The target is a bacterial DUF3052 domain-containing protein.

Target sequence: MSPLFKKLNCKEEGFLIVLNAPDNFAPYLEGLERAAEIANSLSTAPEVTWLLAFVTQPDEIATIAHQLSSRLAGDPTLWFVYPKKSSKKYDSEITRDHGWAPLGALNLKPVRQVAVDEDWSALRFRRVEHIKSMKRRSSMRISPEGKKREG

Starting binder sequence: NETEYPGARVGPVLYEAQGRPILRVTIRMAPGREPTQATIMRIVEEARAEARRLRARLMLDVRQEQ

Predicted complex (target, then binder):
């Protein structure tokens, strides 16, 4: 498995959906050793398990969010790859803090960012019900400054 | 080599990359009338079965016709 896909929590046993991949990304996909299935459309998956979506404009995020709205169940891995401000190849309105409202409307929140290469950053979204801080908040036993220590 | 479904045409191509067989199944969605989800899942299940028979990695390539 390539170092990139290890960073992106790729599980080759599942179905991988890769949207809008640039041509120079194809060798990474062909180099996967254990991938069983790769698709370029959400239409082939009634529920998404692993998504890697390349986006350069906010309306692409909105379109993908619309497609996801009927396909979110469980705890899917969702990566959106967008251009770095430093990219010489791509010009985009998307930033770490701008363009993501349609995913927020689906109760998806960013939980991790990684660099992909000189042109791309990847931002991982997760359904809020699976984010540890929200899960832990209801089960915390310690005082604000105490220890979580119970038997 | 293409198979027609309600709202779609499907064409499989088998090739090799880095010593691994790949079954690329192109699904061409009909303009103006898209296939139902049930039809899409039938296409996908048949493609999976063929990829297993060929011991190939499945690549699903959805395209919109103009």
């Amino acid at each position: 498995m390539s170092p990139l896909f290890k960073k992106l929590n790729c599980k080759e046993e599942g179905f991988l959906i890769v949207l809008n991949a640039p041509d120079n990304f194809a060798p990474y996909l062909e180099g996967l050793e254990r991938a069983a299935e790769i698709a370029n459309s959400l239409s082939t998956a009634p529920e998404v398990t692993w998504l890697l979506a390349f986006v350069t404009q906010p309306d692409e995020i909105a379109t993908i969010a619309h497609q996801l709205s009927s396909r979110l169940a469980g705890d899917p891995t969702l990566w959106f790859v967008y251009p770095k401000k430093s990219s010489k190849k791509y010009d985009s309105e998307i930033t770490r803090d701008h363009g993501w409202a349609p995913l927020g409307a689906l109760n998806l929140k960013p939980v991790r960012q990684v660099a992909v290469d000189e042109d791309w950053s990847a931002l991982r979204f997760r359904r809020v019900e699976h984010i540890k801080s929200m899960k832990r908040r209801s089960s915390m036993r310690i005082s604000p400054e105490g220890k979580k220590r119970e038997g | 080599n293409e198979t027609e479904y309600p709202g779609a045409r499907v064409g499989p191509v088998l090739y090799e990359a880095q010593g691994r067989p790949i079954l690329r199944v192109t699904i061409r969605m009909a303009p103006g009338r898209e296939p139902t989800q049930a039809t899409i899942m039938r296409i996908v299940e048949e493609a999976r079965a063929e990829a297993r028979r060929l011991r190939a990695r499945l690549m699903l390539d959805v395209r919109q016709e103009q």

All structures and binding effects described here are computed predictions, not measurements.

## Variant 1

Problem: True or false: compared with the starting design, V44T with D61P changes predicted binding very little.

Solution: False; predicted binding deteriorates sharply, and the start is kept. V44, in the binder's helix, rests against target T44, while D61, in its third strand, hydrogen-bonds to target N40. The variant has no reliable pose. Proline lacks a backbone NH and may distort the strand, though the polar threonine could also contribute.

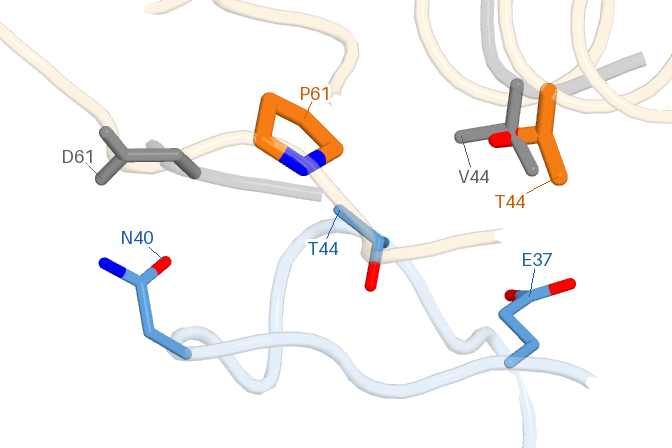
V44T and D61P laid onto the earlier pose near target E37, N40 and T44, with old side chains gray, new ones orange and target residues blue. The close-ups each come from a single predicted structure, whose polar contacts are dashed; the text counts only contacts that most of the models share.

## Variant 2

Problem: True or false: L60S with V62Y weakens predicted binding.

Solution: True, it becomes much weaker, and both are dropped. Binder L60 pairs its backbone with target I38 and N40 and lies against E37, A39 and T44. Binder V62 continues the strand along target N40 and S41. No dependable pose emerges, perhaps because serine removes hydrophobic bulk or tyrosine crowds the strand's end.

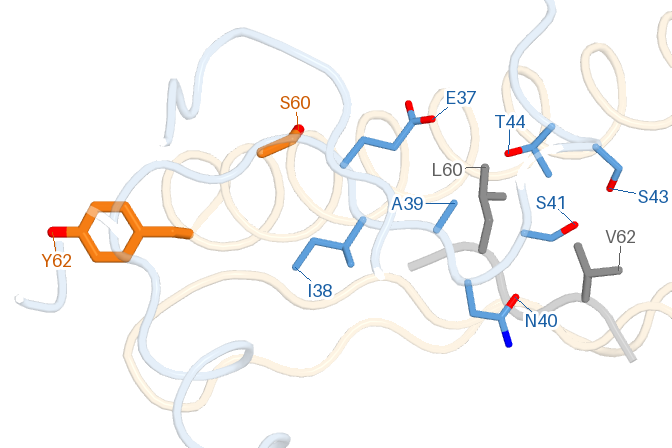
L60S and V62Y laid onto the earlier pose along target E37 to S41.

## Variant 3

Problem: Report the expected binding outcome of M29I, I40L, L60I and D61N relative to the best design so far.

Solution: Likely comparable, so the start stays. Binder I60 preserves the backbone pairing and touches target F15, A39 and T44, while N61 still hydrogen-bonds to target N40. These conservative substitutions seem to do the same jobs. Binder positions 29 and 40 loosen their contact with target S43.

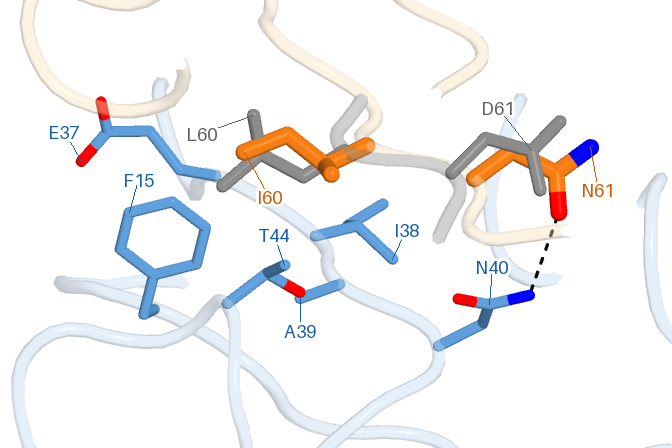
L60I and D61N beside target F15, I38, A39 and N40.

## Variant 4

Problem: Should I prioritize R57K with L60A when choosing which binders to make?

Solution: No; predicted binding falls steeply, and neither is kept. R57, in the binder's third strand, hydrogen-bonds to the backbone of target L29, L32 and A35. Lysine may fit that site differently, and alanine removes most of L60's hydrophobic surface. Without a trustworthy pose, the effects cannot be separated.

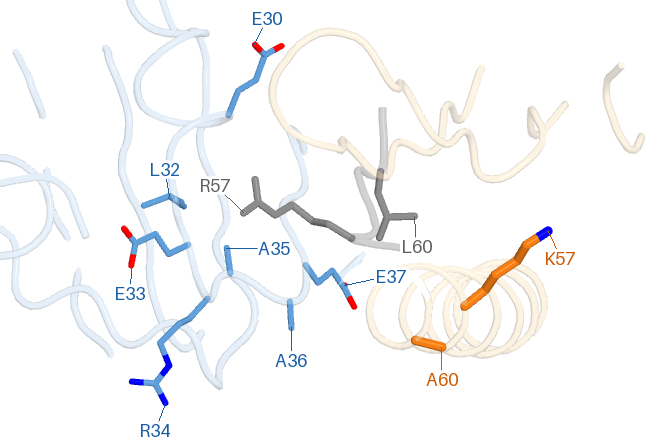
R57K and L60A laid onto the earlier pose near target L32 to E37.

## Variant 5

Problem: Is the Q18N, L58M variant predicted to hold the target more tightly?

Solution: Seemingly not; its grip loosens greatly, and the start stays. Binder loop residue Q18 only grazes target E30 and G31. Binder L58 pairs its backbone with target A36 and I38 and leans on E37. Methionine could do likewise, so the contacts do not explain why the pose becomes unreliable.

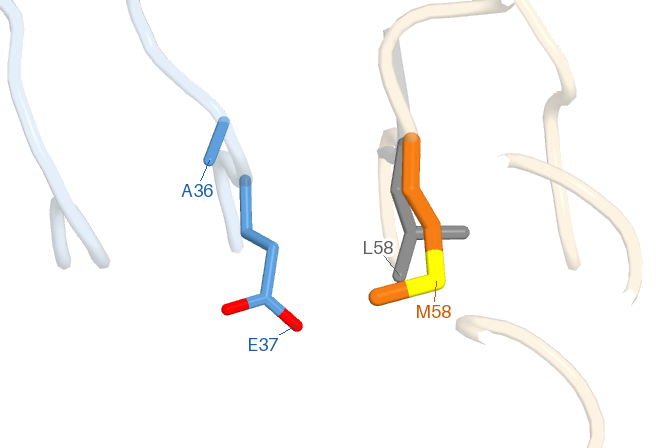
L58M beside target A36 and E37.

## Variant 6

Problem: Does M29A with V44H give better predicted affinity than the best design so far?

Solution: No, poorer, and both are discarded. Binder position 29 loses its faint contact with target S43. Binder H44 trades target T44 for contact with F15 and a hydrogen bond to E37. Meanwhile, binder L58 loses its backbone bond to target A36, though that also happens in variant 3 without evident cost. The contacts give no clear cause.

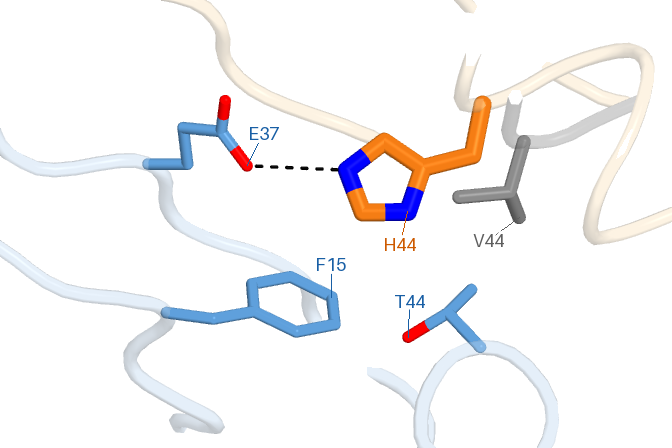
V44H among target F15, E37 and T44.

## Variant 7

Problem: True or false: I27R, M41L, V44R and L58Y together change predicted binding very little.

Solution: False; it deteriorates severely, leaving the start ahead. Binder I27 and V44 lie by target T44, M41 against P46, and L58 against E37. No credible pose remains. Long, charged arginines or a bulky tyrosine may fit poorly where smaller hydrophobic side chains sat.

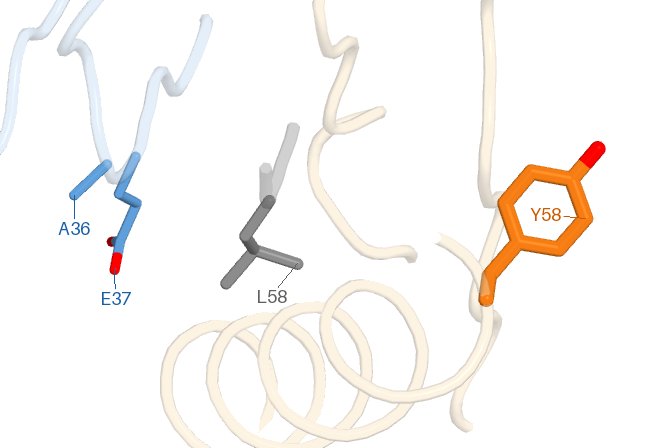
L58Y laid onto the earlier pose beside target A36 and E37.

## Variant 8

Problem: True or false: L58Y with M59W makes this a weaker binder in the model.

Solution: True, far weaker in the model, so neither carries forward. Binder L58 pairs with the target's strand, and M59 brushes target I38. Adjacent large aromatics may disturb that pairing or the binder's fold, but the pose is too uncertain to tell.

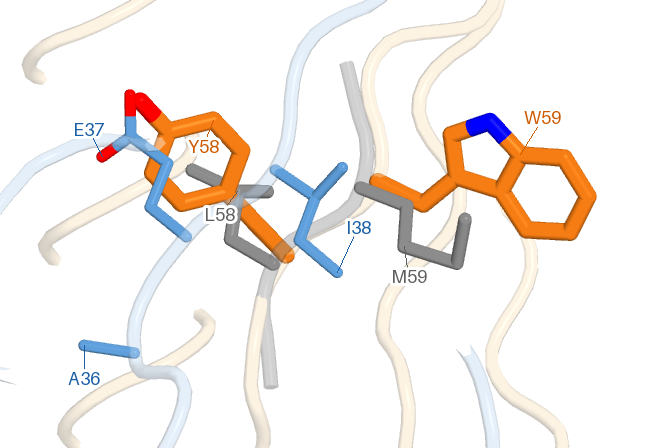
L58Y and M59W laid onto the earlier pose by target A36, E37 and I38.

## Variant 9

Problem: Report the expected binding outcome of T3V, Q18R, I40L and M41Q.

Solution: Likely impaired, so the start holds. Binder R18 settles against target G31, but L40 only skims S43, and Q41 loses methionine's contact with P46. Binder position 3 stays off the interface. Looser helix packing could contribute, although no substitution is isolated.

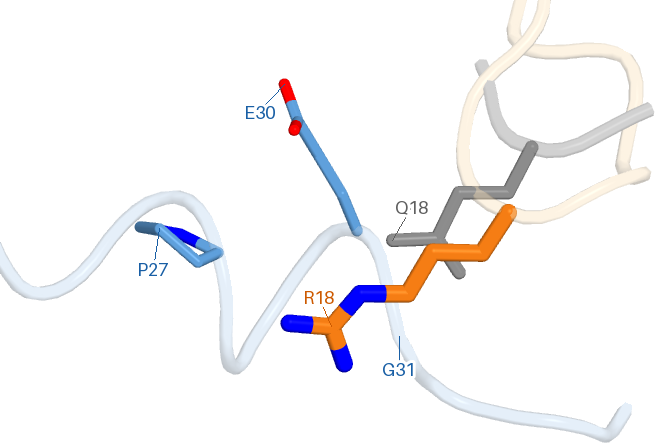
Q18R near target P27, E30 and G31.

## Variant 10

Problem: Should I prioritize Q18M, Q37L, I40V and R48V together?

Solution: No; predicted binding drops heavily, and none is kept. In the binder's helix, R48 forms a salt bridge with target E37 and touches F15, I40 meets S43, and Q37 grazes S43, P46 and R71. Binder Q18 is peripheral. Valine cannot form the salt bridge, one possible reason no convincing pose appears.

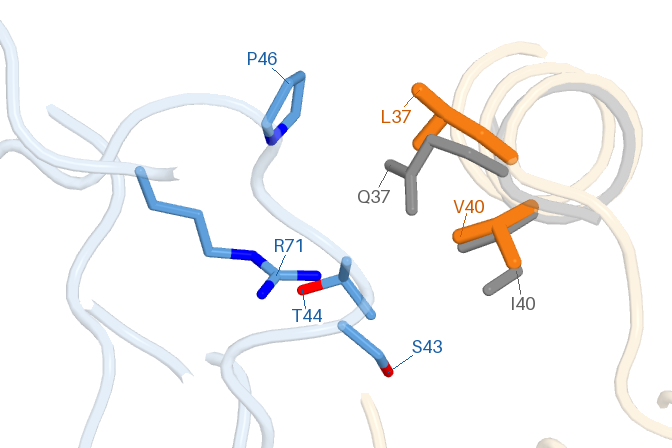
Q37L and I40V laid onto the earlier pose near target S43, T44, P46 and R71.

## Variant 11

Problem: Is the I27T, R57L variant predicted to hold the target more tightly?

Solution: Seemingly yes, and it becomes the best design so far. Binder L57 gives up arginine's hydrogen bonds to the target backbone and nestles against target E30, A36 and I38, suggesting that this site suits hydrophobic packing. Binder Y15 and I22 also engage target E30. Binder T27 makes no lasting contact, but its contribution cannot be excluded.

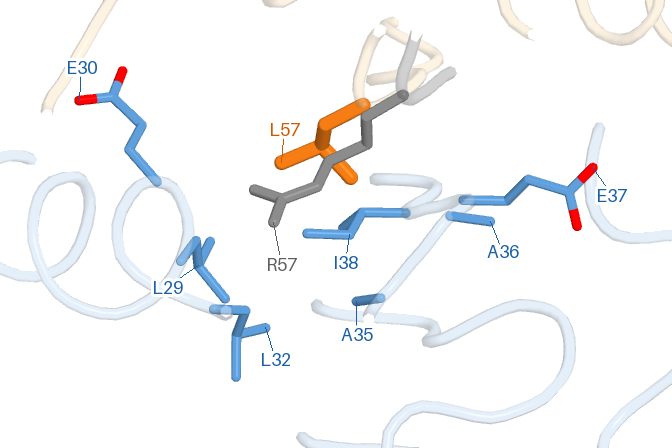
R57L among target E30, L32, A36 and I38.

## Variant 12

Problem: Does R52D with L60F give better predicted affinity than the best design so far?

Solution: No, much poorer, so variant 11 stays. There, binder helix residue R52 forms a salt bridge with target E37, and L60 fits against F15 and A39. Aspartate may repel E37, and phenylalanine may be too large. The variant has no dependable pose to check.

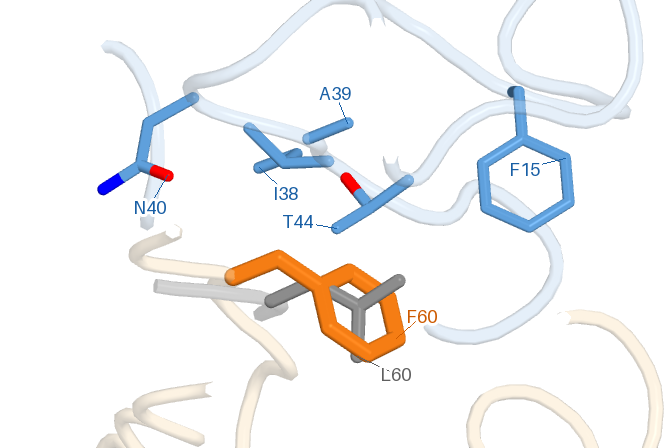
L60F near target F15, A39 and T44.

## Variant 13

Problem: True or false: E4R, V13E, T27I and M41Q together change predicted binding very little.

Solution: False; predicted binding improves, and all four carry forward. Binder M41 has no persistent contact in variant 11, whereas Q41 hydrogen-bonds to the backbone of target T44 and touches P46. Binder Q37 and R20 gain bonds to the backbone of target S43 and G31, respectively. Positions 4, 13 and 27 make no stable target contact. Glutamine may help, but it makes no such bond in variant 9, so context seems to matter.

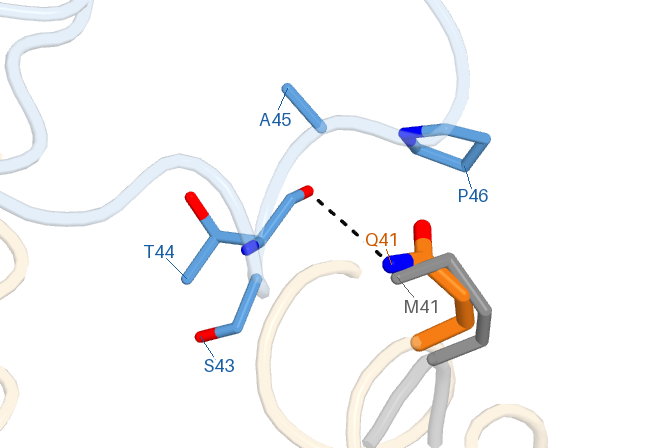
M41Q beside target S43, T44, A45 and P46.

## Variant 14

Problem: True or false: Q18I with R24K weakens predicted binding.

Solution: True, it becomes far weaker, and variant 13 stays. There, binder Q18 hydrogen-bonds to the backbone of target P27, and R24, in the second strand, forms a salt bridge with E30. Isoleucine cannot make that hydrogen bond, and lysine keeps the charge but changes the geometry. Either could explain the lack of a reliable pose.

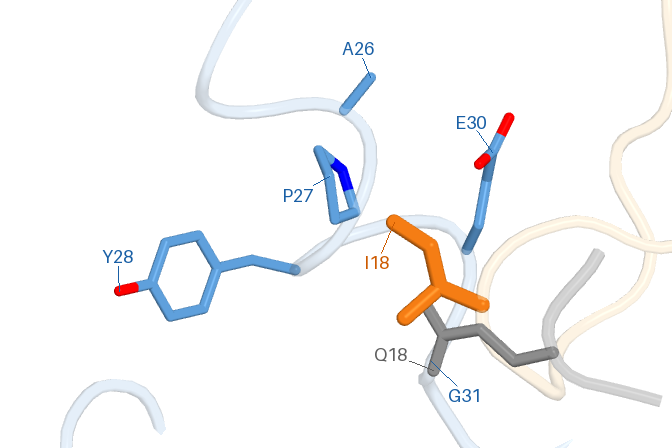
Q18I laid onto the earlier pose near target P27, E30 and G31.

## Variant 15

Problem: Report the expected binding outcome of T3R, Q18E, I40L and L57R.

Solution: Likely much impaired, so none is kept. Binder R57 hydrogen-bonds to the backbone of target E30, L32 and R34 while still touching A36 and I38. However, binder E18 loses the bond to target P27, L40 only grazes S43 and T44, and Q37 and Q41 lose their backbone bonds. Position 3 remains uninvolved. The result fits a preference for leucine at 57 without proving it.

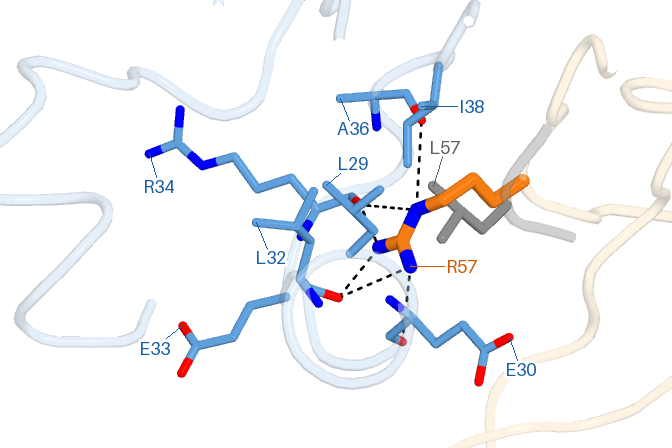
L57R among target E30, L32, R34, A36 and I38.

## Variant 16

Problem: Should I prioritize R48H, R55H, A56W and L57D together?

Solution: No; predicted binding falls sharply, and no credible pose remains. Histidine at binder 48 probably forfeits the salt bridge with target E37. Aspartate at 57 puts negative charge near target E30, where leucine packed. Binder loop residues R55 and A56 border target R34, so H55 might ease charge repulsion while W56 might crowd it.

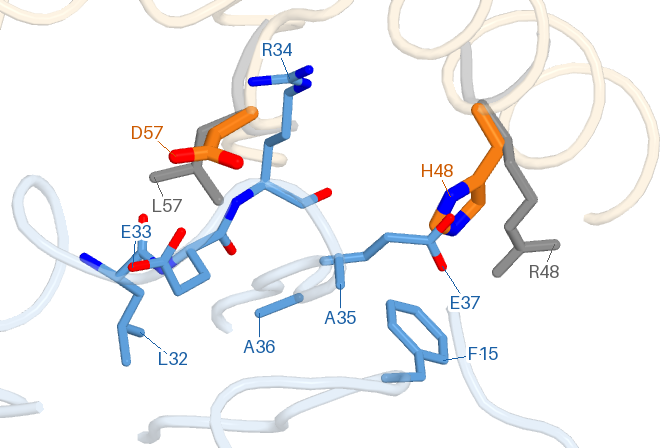
L57D and R48H laid onto the earlier pose near target F15 and L32 to E37.

## What the predictions favor

Variant 13 is the best overall, with a confidently modelled interface and far better predicted binding than the start. It carries E4R, V13E, M41Q and R57L.

Final binder sequence: NETRYPGARVGPELYEAQGRPILRVTIRMAPGREPTQATIQRIVEEARAEARRLRALLMLDVRQEQ

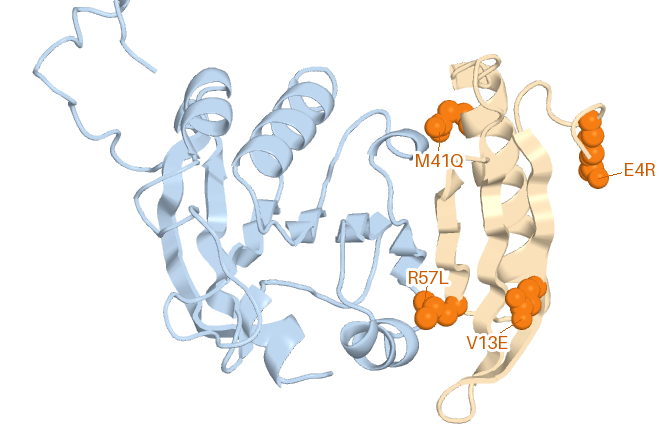
The final complex, with the target pale blue, the binder pale orange and side chains that differ from the start as orange spheres.

The predictions favor a binder strand, residues 57 to 62, paired with the target backbone at I38 and N40. They favor leucine at 57 against target L32, A36 and I38, leucine at 58, leucine or isoleucine at 60 against F15 and A39, and aspartate or asparagine at 61 for N40.

Around that strand, the favored binder offers R48 to target E37, and R24 and Y15 to E30. Its I40 and V44 pack by target T44, while Q18, R20, Q37 and Q41 hydrogen-bond to the target backbone.

The predictions argue against proline or bulky aromatics in the pairing strand, small residues at 60, and acidic residues facing target E30 or E37. Every variant combines substitutions, so each single-position preference remains an inference.